# A nanobody at the surface of a HIT domain-containing protein

Target, a HIT domain-containing protein: MTLFSKIVAGEIPSYRCAENEEFYAFLDISPLSQGHTLVIPKREEDYFFDLTDEELSRMMVFTKRVARAIKTAFPCLKVGMAVLGLEVNHAHIHLVPMKTEGDMDFRKEKLQLSAEEMQQTAHKILTTFEAEK

Starting nanobody, numbered sequentially: EVQLVESGGGLVQAGGSLRLSCVASGITLSNRILAWYRQPPGNERDWVATIIGANILYADSVKGRFTVSRDNAKNTLYLQMNSLEPEDTATYYCWDNRDDIWGQGTLVTVSS

Predicted structure:
């Protein structure tokens, strides 16, 4: 059972940003920028590109909705997207609010935000996500 | 071969302190997501804390009493347990996220 499956099950707490029956979005606890969000399938699958075509299609539509909520909730030029997958063996998409391309440097020092900042960030994304059509 | 070995458990009076160690071999802990779990006698395994980079998440039941730290030079994860209560009695395990590896556990008994 992966770290992200434990989060989906509620065993490990997370800052929820969006959710439907198949997918879960939550804040990265070691963010590159404020609003750095992970989108995961609830079904445990290690390699992102082993997801079915149908799952990937639905996941991308969900991801688009999350990215729009992030952009509305926080000042950024664009929301960057990346798939890496070497740290956690559970398929996930990174959504990173960008002001510069350097915001997508995964080797840089991560932000340390307070629990209050993380809760407010997630709440703003969640309420924006839920208000979208 | 990847192994995690917990140590430092024992009998302690309520209000006391213990420090648990989890020594890794076959992996380098410095870039790993790691966690502490505990299994009270006759109960399911409960999440205690997770370390991700410089950030640590704690279960509400241990927040303020337990502290996780990592010593990269010794390839060791620590759990400092203060203000122990009888409810903290459990076998404590460390867990490595990437390889889904558990230690064998170390027993902590807190007497009233």
């Amino acid at each position: 059972m992966t770290l992200f499956s434990k989060i989906v099950a509620g065993e490990i707490p997370s800052y929820r940003c969006a959710e439907n029956e198949e997918f879960y979005a939550f804040l990265d606890i070691s963010p590159l920028s404020q609003g750095h969000t992970l989108v995961i399938p609830k079904r445990e699958e290690d390699y992102f590109f082993d997801l079915t075509d149908e799952e990937l299609s639905r996941m991308m539509v969900f991801t688009k909705r999350v990215a729009r909520a992030i952009k509305t909730a926080f000042p950024c030029l664009k929301v960057g997207m990346a798939v890496l997958g070497l740290e956690v063996n559970h398929a996930h998409i990174h959504l990173v609010p960008m002001k510069t391309e350097g915001d997508m440097d995964f080797r840089k020092e991560k932000l340390q935000l307070s629990a209050e900042e993380m809760q407010q960030t997630a709440h703003k994304i969640l309420t924006t996500f839920e208000a979208e059509k | 071969e990847v192994q995690l070995v917990e140590s430092g458990g024992g009998l302690v009076q309520a209000g006391g302190s213990l420090r648990l160690s989890c020594v890794a071999s076959g992996i380098t802990l410095s870039n790993r997501i790691l966690a502490w779990y505990r299994q009270p006698p006759g109960n399911e395994r409960d999440w205690v804390a997770t370390i991700i980079g410089a950030n640590i998440l704690y279960a509400d039941s241990v927040k303020g009493r337990f502290t996780v730290s990592r010593d990269n030079a010794k390839n060791t994860l620590y759990l400092q347990m203060n203000s122990l209560e009888p409810e903290d009695t459990a076998t404590y395990y460390c867990w490595d996220n990437r390889d889904d590896i558990w230690g064998q556990g170390t027993l902590v008994t807190v007497s009233s």

The structures and effects on binding described here are a model's estimates, not measurements.

## CDR3 and CDR2 against the target's loops

The first design, p.Arg98Lys, outperformed the starting nanobody in silico and became the incumbent. In CDR3, Arg98 had hydrogen-bonded to target Asn89 only through its own backbone. Lysine kept that bond and added side-chain bonds to Asn89 and the backbone of target Leu86, suggesting that its compact amine suited this loop better than arginine's broad tip.

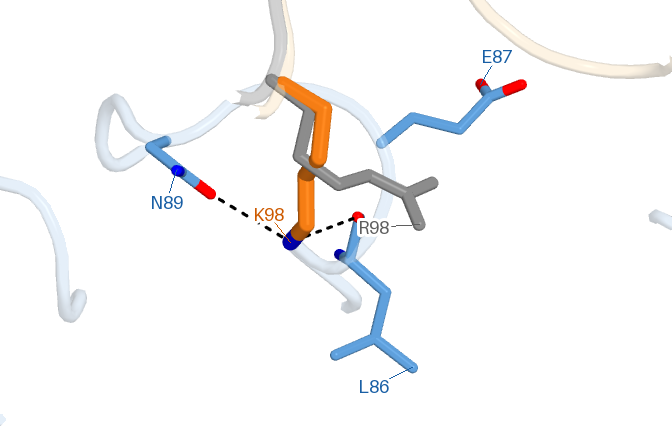
Binder p.Arg98Lys beside target Leu86, Glu87 and Asn89, with the old side chain gray, the new one orange and target residues blue. Only one of the repeated predictions is pictured each time, with dashes for its possible hydrogen bonds; some don't hold up in repeat predictions, and the text doesn't count them.

In CDR2, p.Asn55Leu was predicted to diminish binding sharply. Asparagine had hydrogen-bonded to target Ser30 and the backbone of Ile29, whereas leucine could only rest against Ile29. Bonds from binder residues 37, 52 and 54 also vanished, so the polar amide may have steadied the wider interface.

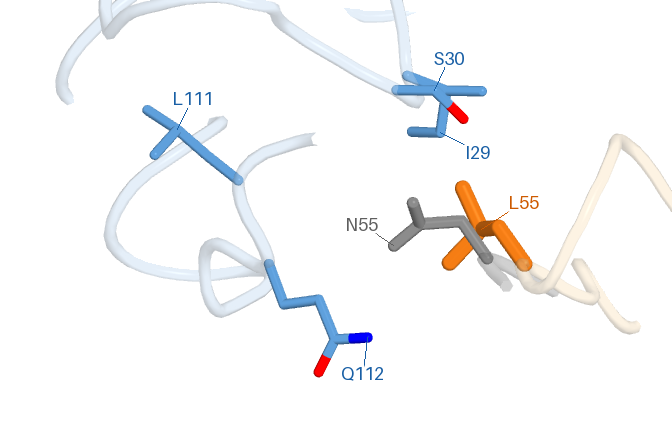
Binder p.Asn55Leu with target Ile29, Ser30, Leu111 and Gln112.

The pair p.Thr50Ala+p.Asp100Ile ranked worse than the incumbent. In CDR2, alanine gave up threonine's faint contact with target Ile12; in CDR3, isoleucine grazed target Met1 and Thr2, little more than aspartate had managed. Framework Tyr37 gained a hydrogen bond to target Lys6, but CDR2 lost backbone bonds to target Ser30 and Gln112. Neither substitution could be blamed individually.

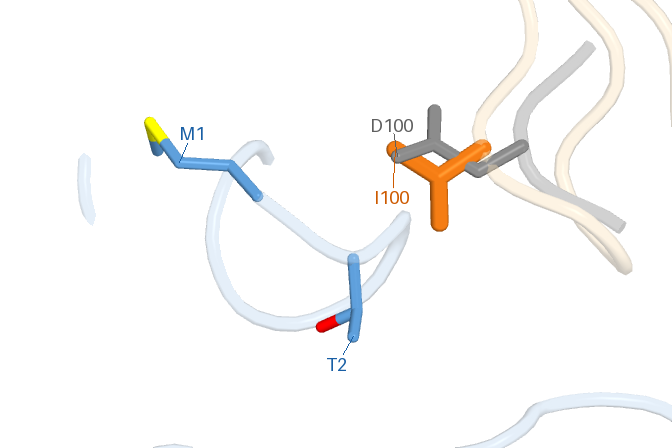
Binder p.Asp100Ile near target Met1 and Thr2.

With p.Asn97Asp+p.Lys98Arg, the nanobody was much less likely to bind, by the model. CDR3 residue 97 traded its hydrogen bond to the backbone of target Glu87 for packing and a backbone bond at target Leu3. Arginine forfeited lysine's side-chain bonds, and the same CDR2 backbone bonds disappeared. Arginine had already ranked below lysine, so aspartate's share remained uncertain.

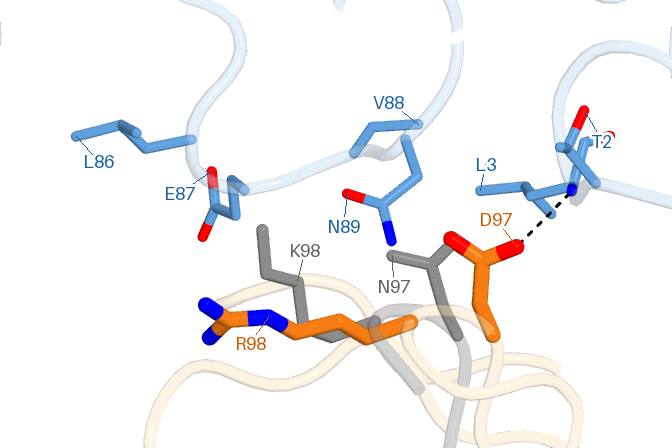
Binder p.Asn97Asp+p.Lys98Arg among target Thr2, Leu3 and Leu86 through Asn89.

On its own, p.Lys98Gly underperformed badly in silico. Glycine retained only the backbone bond to target Asn89, and binder Tyr37 lost its bond to target Glu11. As with arginine, the missing lysine bonds were a likely cost, perhaps compounded here by a floppier loop.

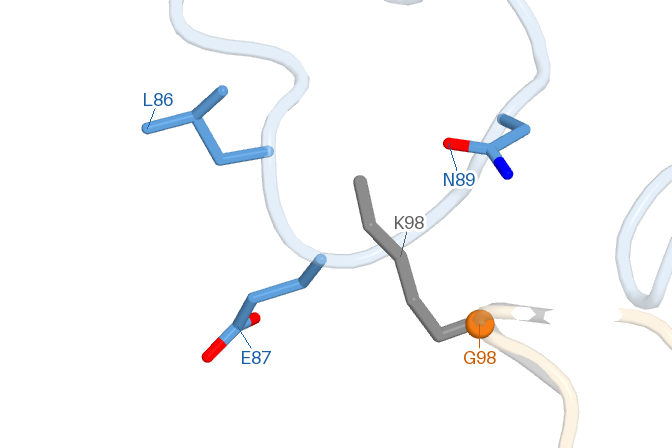
Binder p.Lys98Gly beside target Leu86, Glu87 and Asn89.

## CDR2 around target Asp28 and Ser30

The CDR2 pair p.Ile52Lys+p.Leu57Asp was predicted to boost binding and was carried forward. Ile52 had lain against target Ile29 and bonded through its backbone to Ser30. Lysine lost that bond but packed against both residues and formed salt bridges with target Asp28 and Glu87. Asp57 merely skimmed target Pro13, Tyr15 and Ile29, giving up leucine's packing on Ile29. Binder Asn55 gained packing on Ser30 but lost its bond to Ile29. Charge pairing was the plausible source of the gain, although this design could not separate the substitutions.

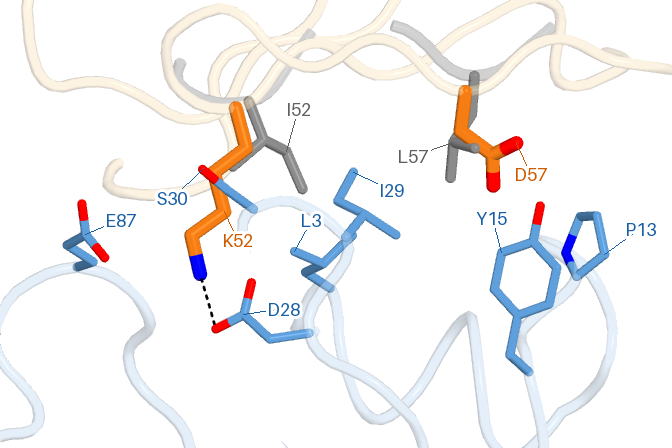
Binder p.Ile52Lys+p.Leu57Asp with target Pro13, Tyr15, Asp28, Ile29, Ser30 and Glu87.

Next door, p.Gly53Asn+p.Ala54Asn ranked better, and both substitutions joined the incumbent. Gly53 had made no lasting contact, whereas asparagine hydrogen-bonded to target Ser30. Residue 54 kept its backbone bond to target Gln112, and binder Asn55 recovered its bond to Ile29. A richer polar network probably helped, but neither asparagine was introduced alone.

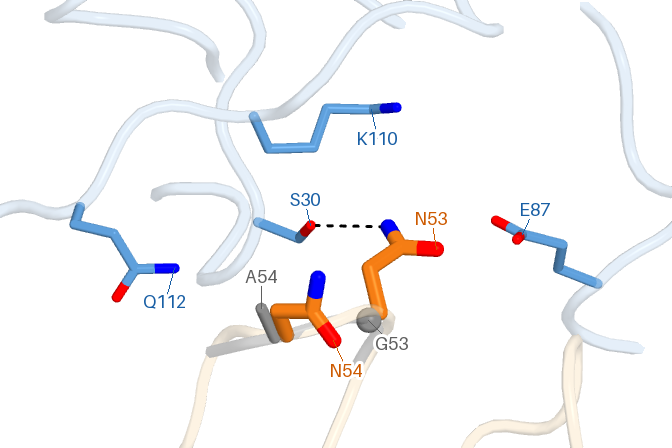
Binder p.Gly53Asn+p.Ala54Asn near target Ser30, Glu87, Lys110 and Gln112.

## CDR1 and the tip of CDR2

In CDR1, p.Ile33Ser was predicted to be strongly deleterious. Isoleucine had packed against Leu3 in a target helix; with serine, the model could not place the nanobody reliably. A small polar group presumably made a poor partner for leucine.

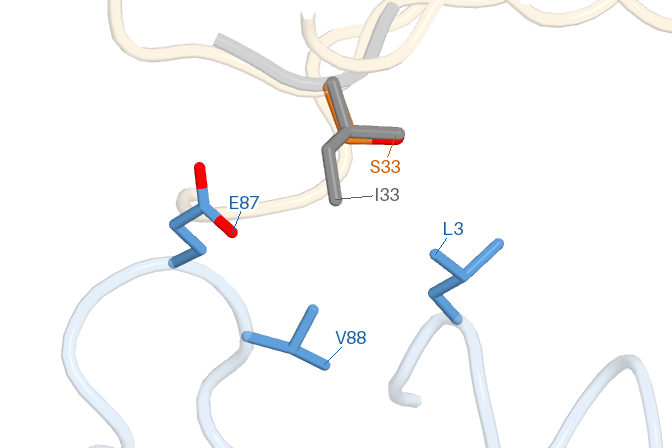
Binder p.Ile33Ser, overlaid on the earlier pose, with target Leu3, Glu87 and Val88.

The design p.Asn53Pro ranked far below the incumbent and yielded no trustworthy arrangement of the complex. Proline could not reproduce asparagine's side-chain bond to target Ser30, and its ring may also have distorted the CDR2 turn.

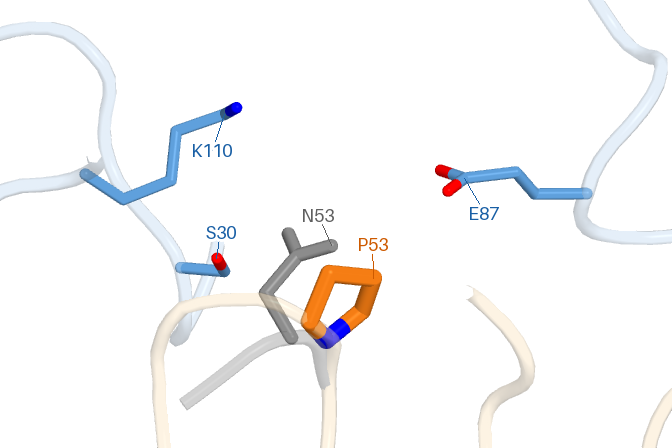
Binder p.Asn53Pro, overlaid on the earlier pose, with target Ser30, Glu87 and Lys110.

Combining p.Ile33Leu+p.Asp57Phe greatly diminished predicted binding. Leucine altered the branching beside target Leu3, while phenylalanine put a bulky ring where aspartate had skimmed target Pro13, Tyr15 and Ile29. The docking was too uncertain to reveal new contacts or implicate either substitution.

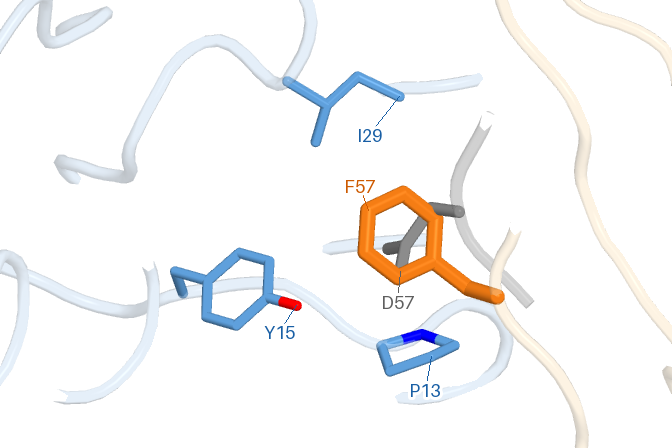
Binder p.Asp57Phe near target Pro13, Tyr15 and Ile29.

The substitution p.Asn54Tyr was predicted to be about neutral, and the incumbent stayed. Both residues bonded to target Gln112 through the binder backbone, which probably explained the indifference to side-chain size.

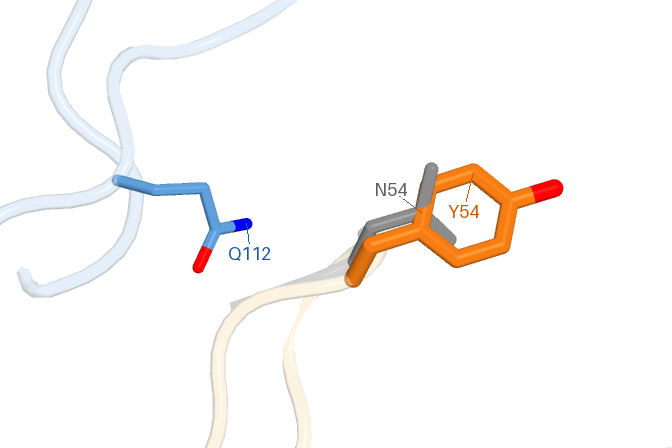
Binder p.Asn54Tyr beside target Gln112.

## Binder residues facing target Leu3 and Glu87

The design p.Lys52Thr fell far behind in silico. Short, uncharged threonine lost the salt bridges to target Asp28 and Glu87 and only brushed Ser30. Binder Tyr37 and Asn53 lost hydrogen bonds, and Thr50 lost its packing on target Ile29. New contact between binder Asn54 and target Lys110 evidently did not compensate.

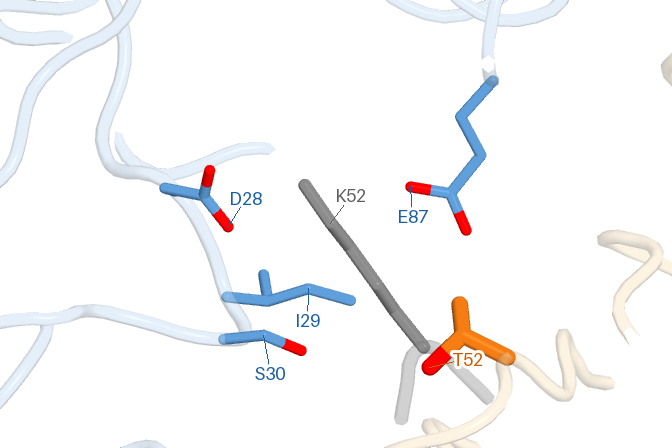
Binder p.Lys52Thr with target Asp28, Ile29, Ser30 and Glu87.

The model judged p.Ile33Leu+p.Lys52Arg far less likely to bind. Leu33 still met target Leu3, while Arg52 preserved the salt bridges and added packing on target Glu87 and a backbone bond to Ser30. These contacts did not explain the drop. Leu33 had now appeared in two poorly ranked designs, making it a suspect without clearing arginine.

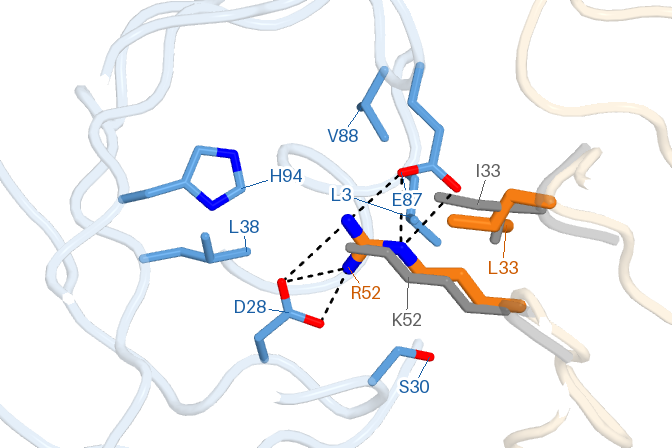
Binder p.Ile33Leu+p.Lys52Arg among target Leu3, Asp28, Ser30, Leu38, Glu87, Val88 and His94.

The single substitution p.Lys52Leu ranked much worse. Leucine kept the packing on target Ile29 and Ser30 and gained a backbone bond to Ser30, but the salt bridges disappeared, along with binder Thr50's packing and Asn53's bond. Together with threonine, this suggested that packing could not replace positive charge.

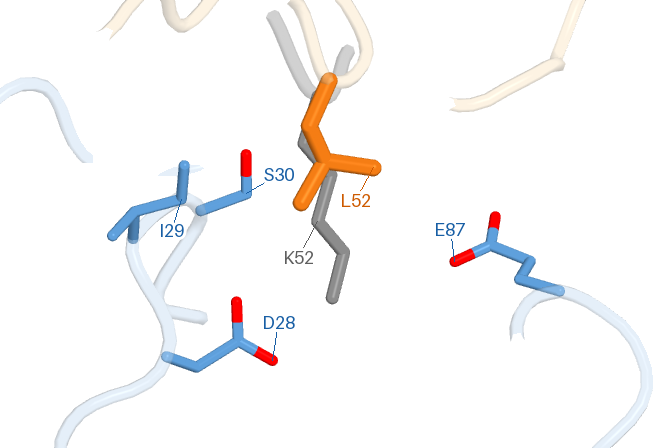
Binder p.Lys52Leu with target Asp28, Ile29, Ser30 and Glu87.

In CDR3, p.Trp95Phe was predicted to be highly deleterious. Tryptophan had covered Leu3 and Lys6 on the target helix; with phenylalanine, no dependable binding geometry emerged. The smaller ring may have covered too little of that surface.

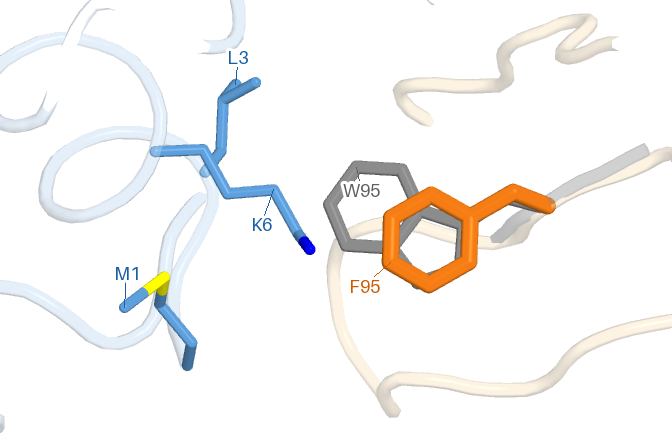
Binder p.Trp95Phe, overlaid on the earlier pose, with target Met1, Leu3 and Lys6.

The pair p.Lys52Ile+p.Asp57Ser underperformed by a wide margin in silico. Isoleucine resumed its original contacts with target Ile29 and Ser30, without salt bridges, and serine only grazed Ile29. Binder Thr50 and Asn97 lost packing on target Ile29 and Leu3, respectively. The result fitted the other uncharged replacements of Lys52, though serine's contribution was unknown.

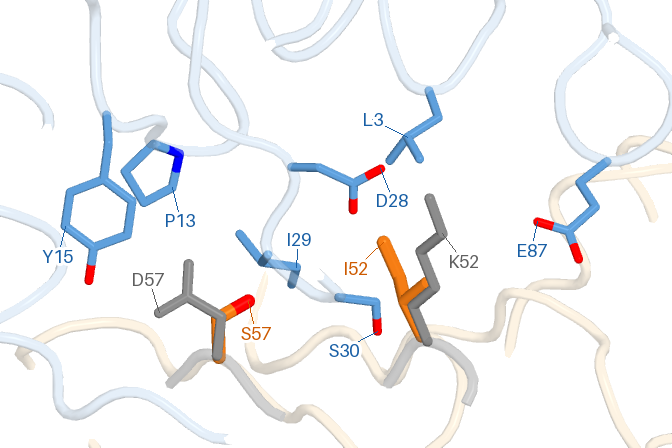
Binder p.Lys52Ile+p.Asp57Ser with target Leu3, Pro13, Tyr15, Asp28, Ile29, Ser30 and Glu87.

## The contacts at target Gln112 and Leu3

With p.Asn54Phe, the ranking hardly moved, and asparagine was retained. The backbone bond to target Gln112 persisted, and the ring, like tyrosine's, found no additional partner.

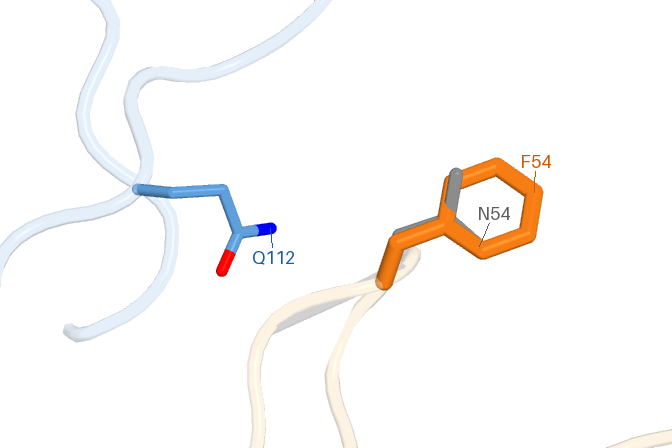
Binder p.Asn54Phe beside target Gln112.

The substitution p.Ile33Val was predicted to diminish binding severely, leaving the nanobody's placement unresolved. Valine kept isoleucine's hydrophobicity and branching but was a carbon shorter, suggesting that contact with target Leu3 needed a precise fit.

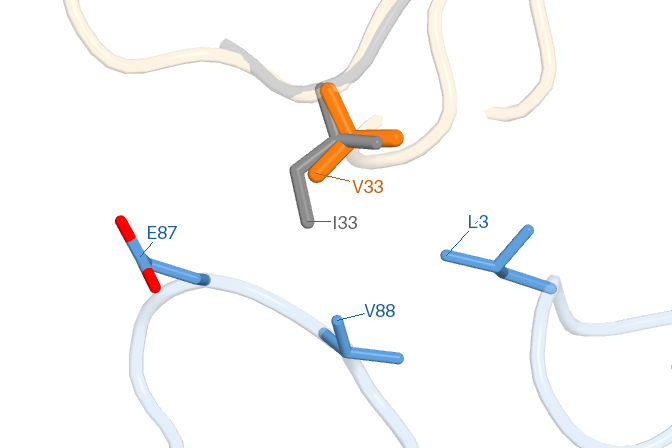
Binder p.Ile33Val, overlaid on the earlier pose, with target Leu3, Glu87 and Val88.

## The interface as a whole

The best design carried p.Ile52Lys+p.Gly53Asn+p.Ala54Asn+p.Leu57Asp+p.Arg98Lys. It ranked far better than the start, with a confidently predicted interface.

Its sequence: EVQLVESGGGLVQAGGSLRLSCVASGITLSNRILAWYRQPPGNERDWVATIKNNNIDYADSVKGRFTVSRDNAKNTLYLQMNSLEPEDTATYYCWDNKDDIWGQGTLVTVSS

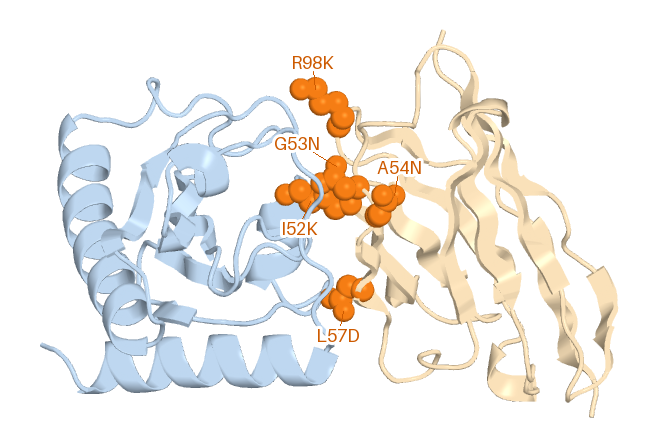
The final complex, with the target pale blue, the binder pale orange and side chains differing from the start as orange spheres.

The predictions favored closely fitted hydrophobic side chains at the target's Leu3 helix, namely binder Ile33 and Trp95. In CDR2, they favored Lys52 pairing with target Asp28 and Glu87, and Asn53 and Asn55 hydrogen-bonding around target Ser30. In CDR3, they favored Lys98 at target Leu86 and Asn89, beside Asn97 bonding to the Glu87 backbone. Framework Tyr37 and Trp47 met target Glu11 through Pro13 but were never varied.

Binder position 54 tolerated aromatic rings without benefit, and the preference at 57 remained unsettled. The predictions argued against shrinking residues 33 or 95, removing the charge at 52, placing proline at 53 or leucine at 55, and exchanging Lys98 for arginine or glycine.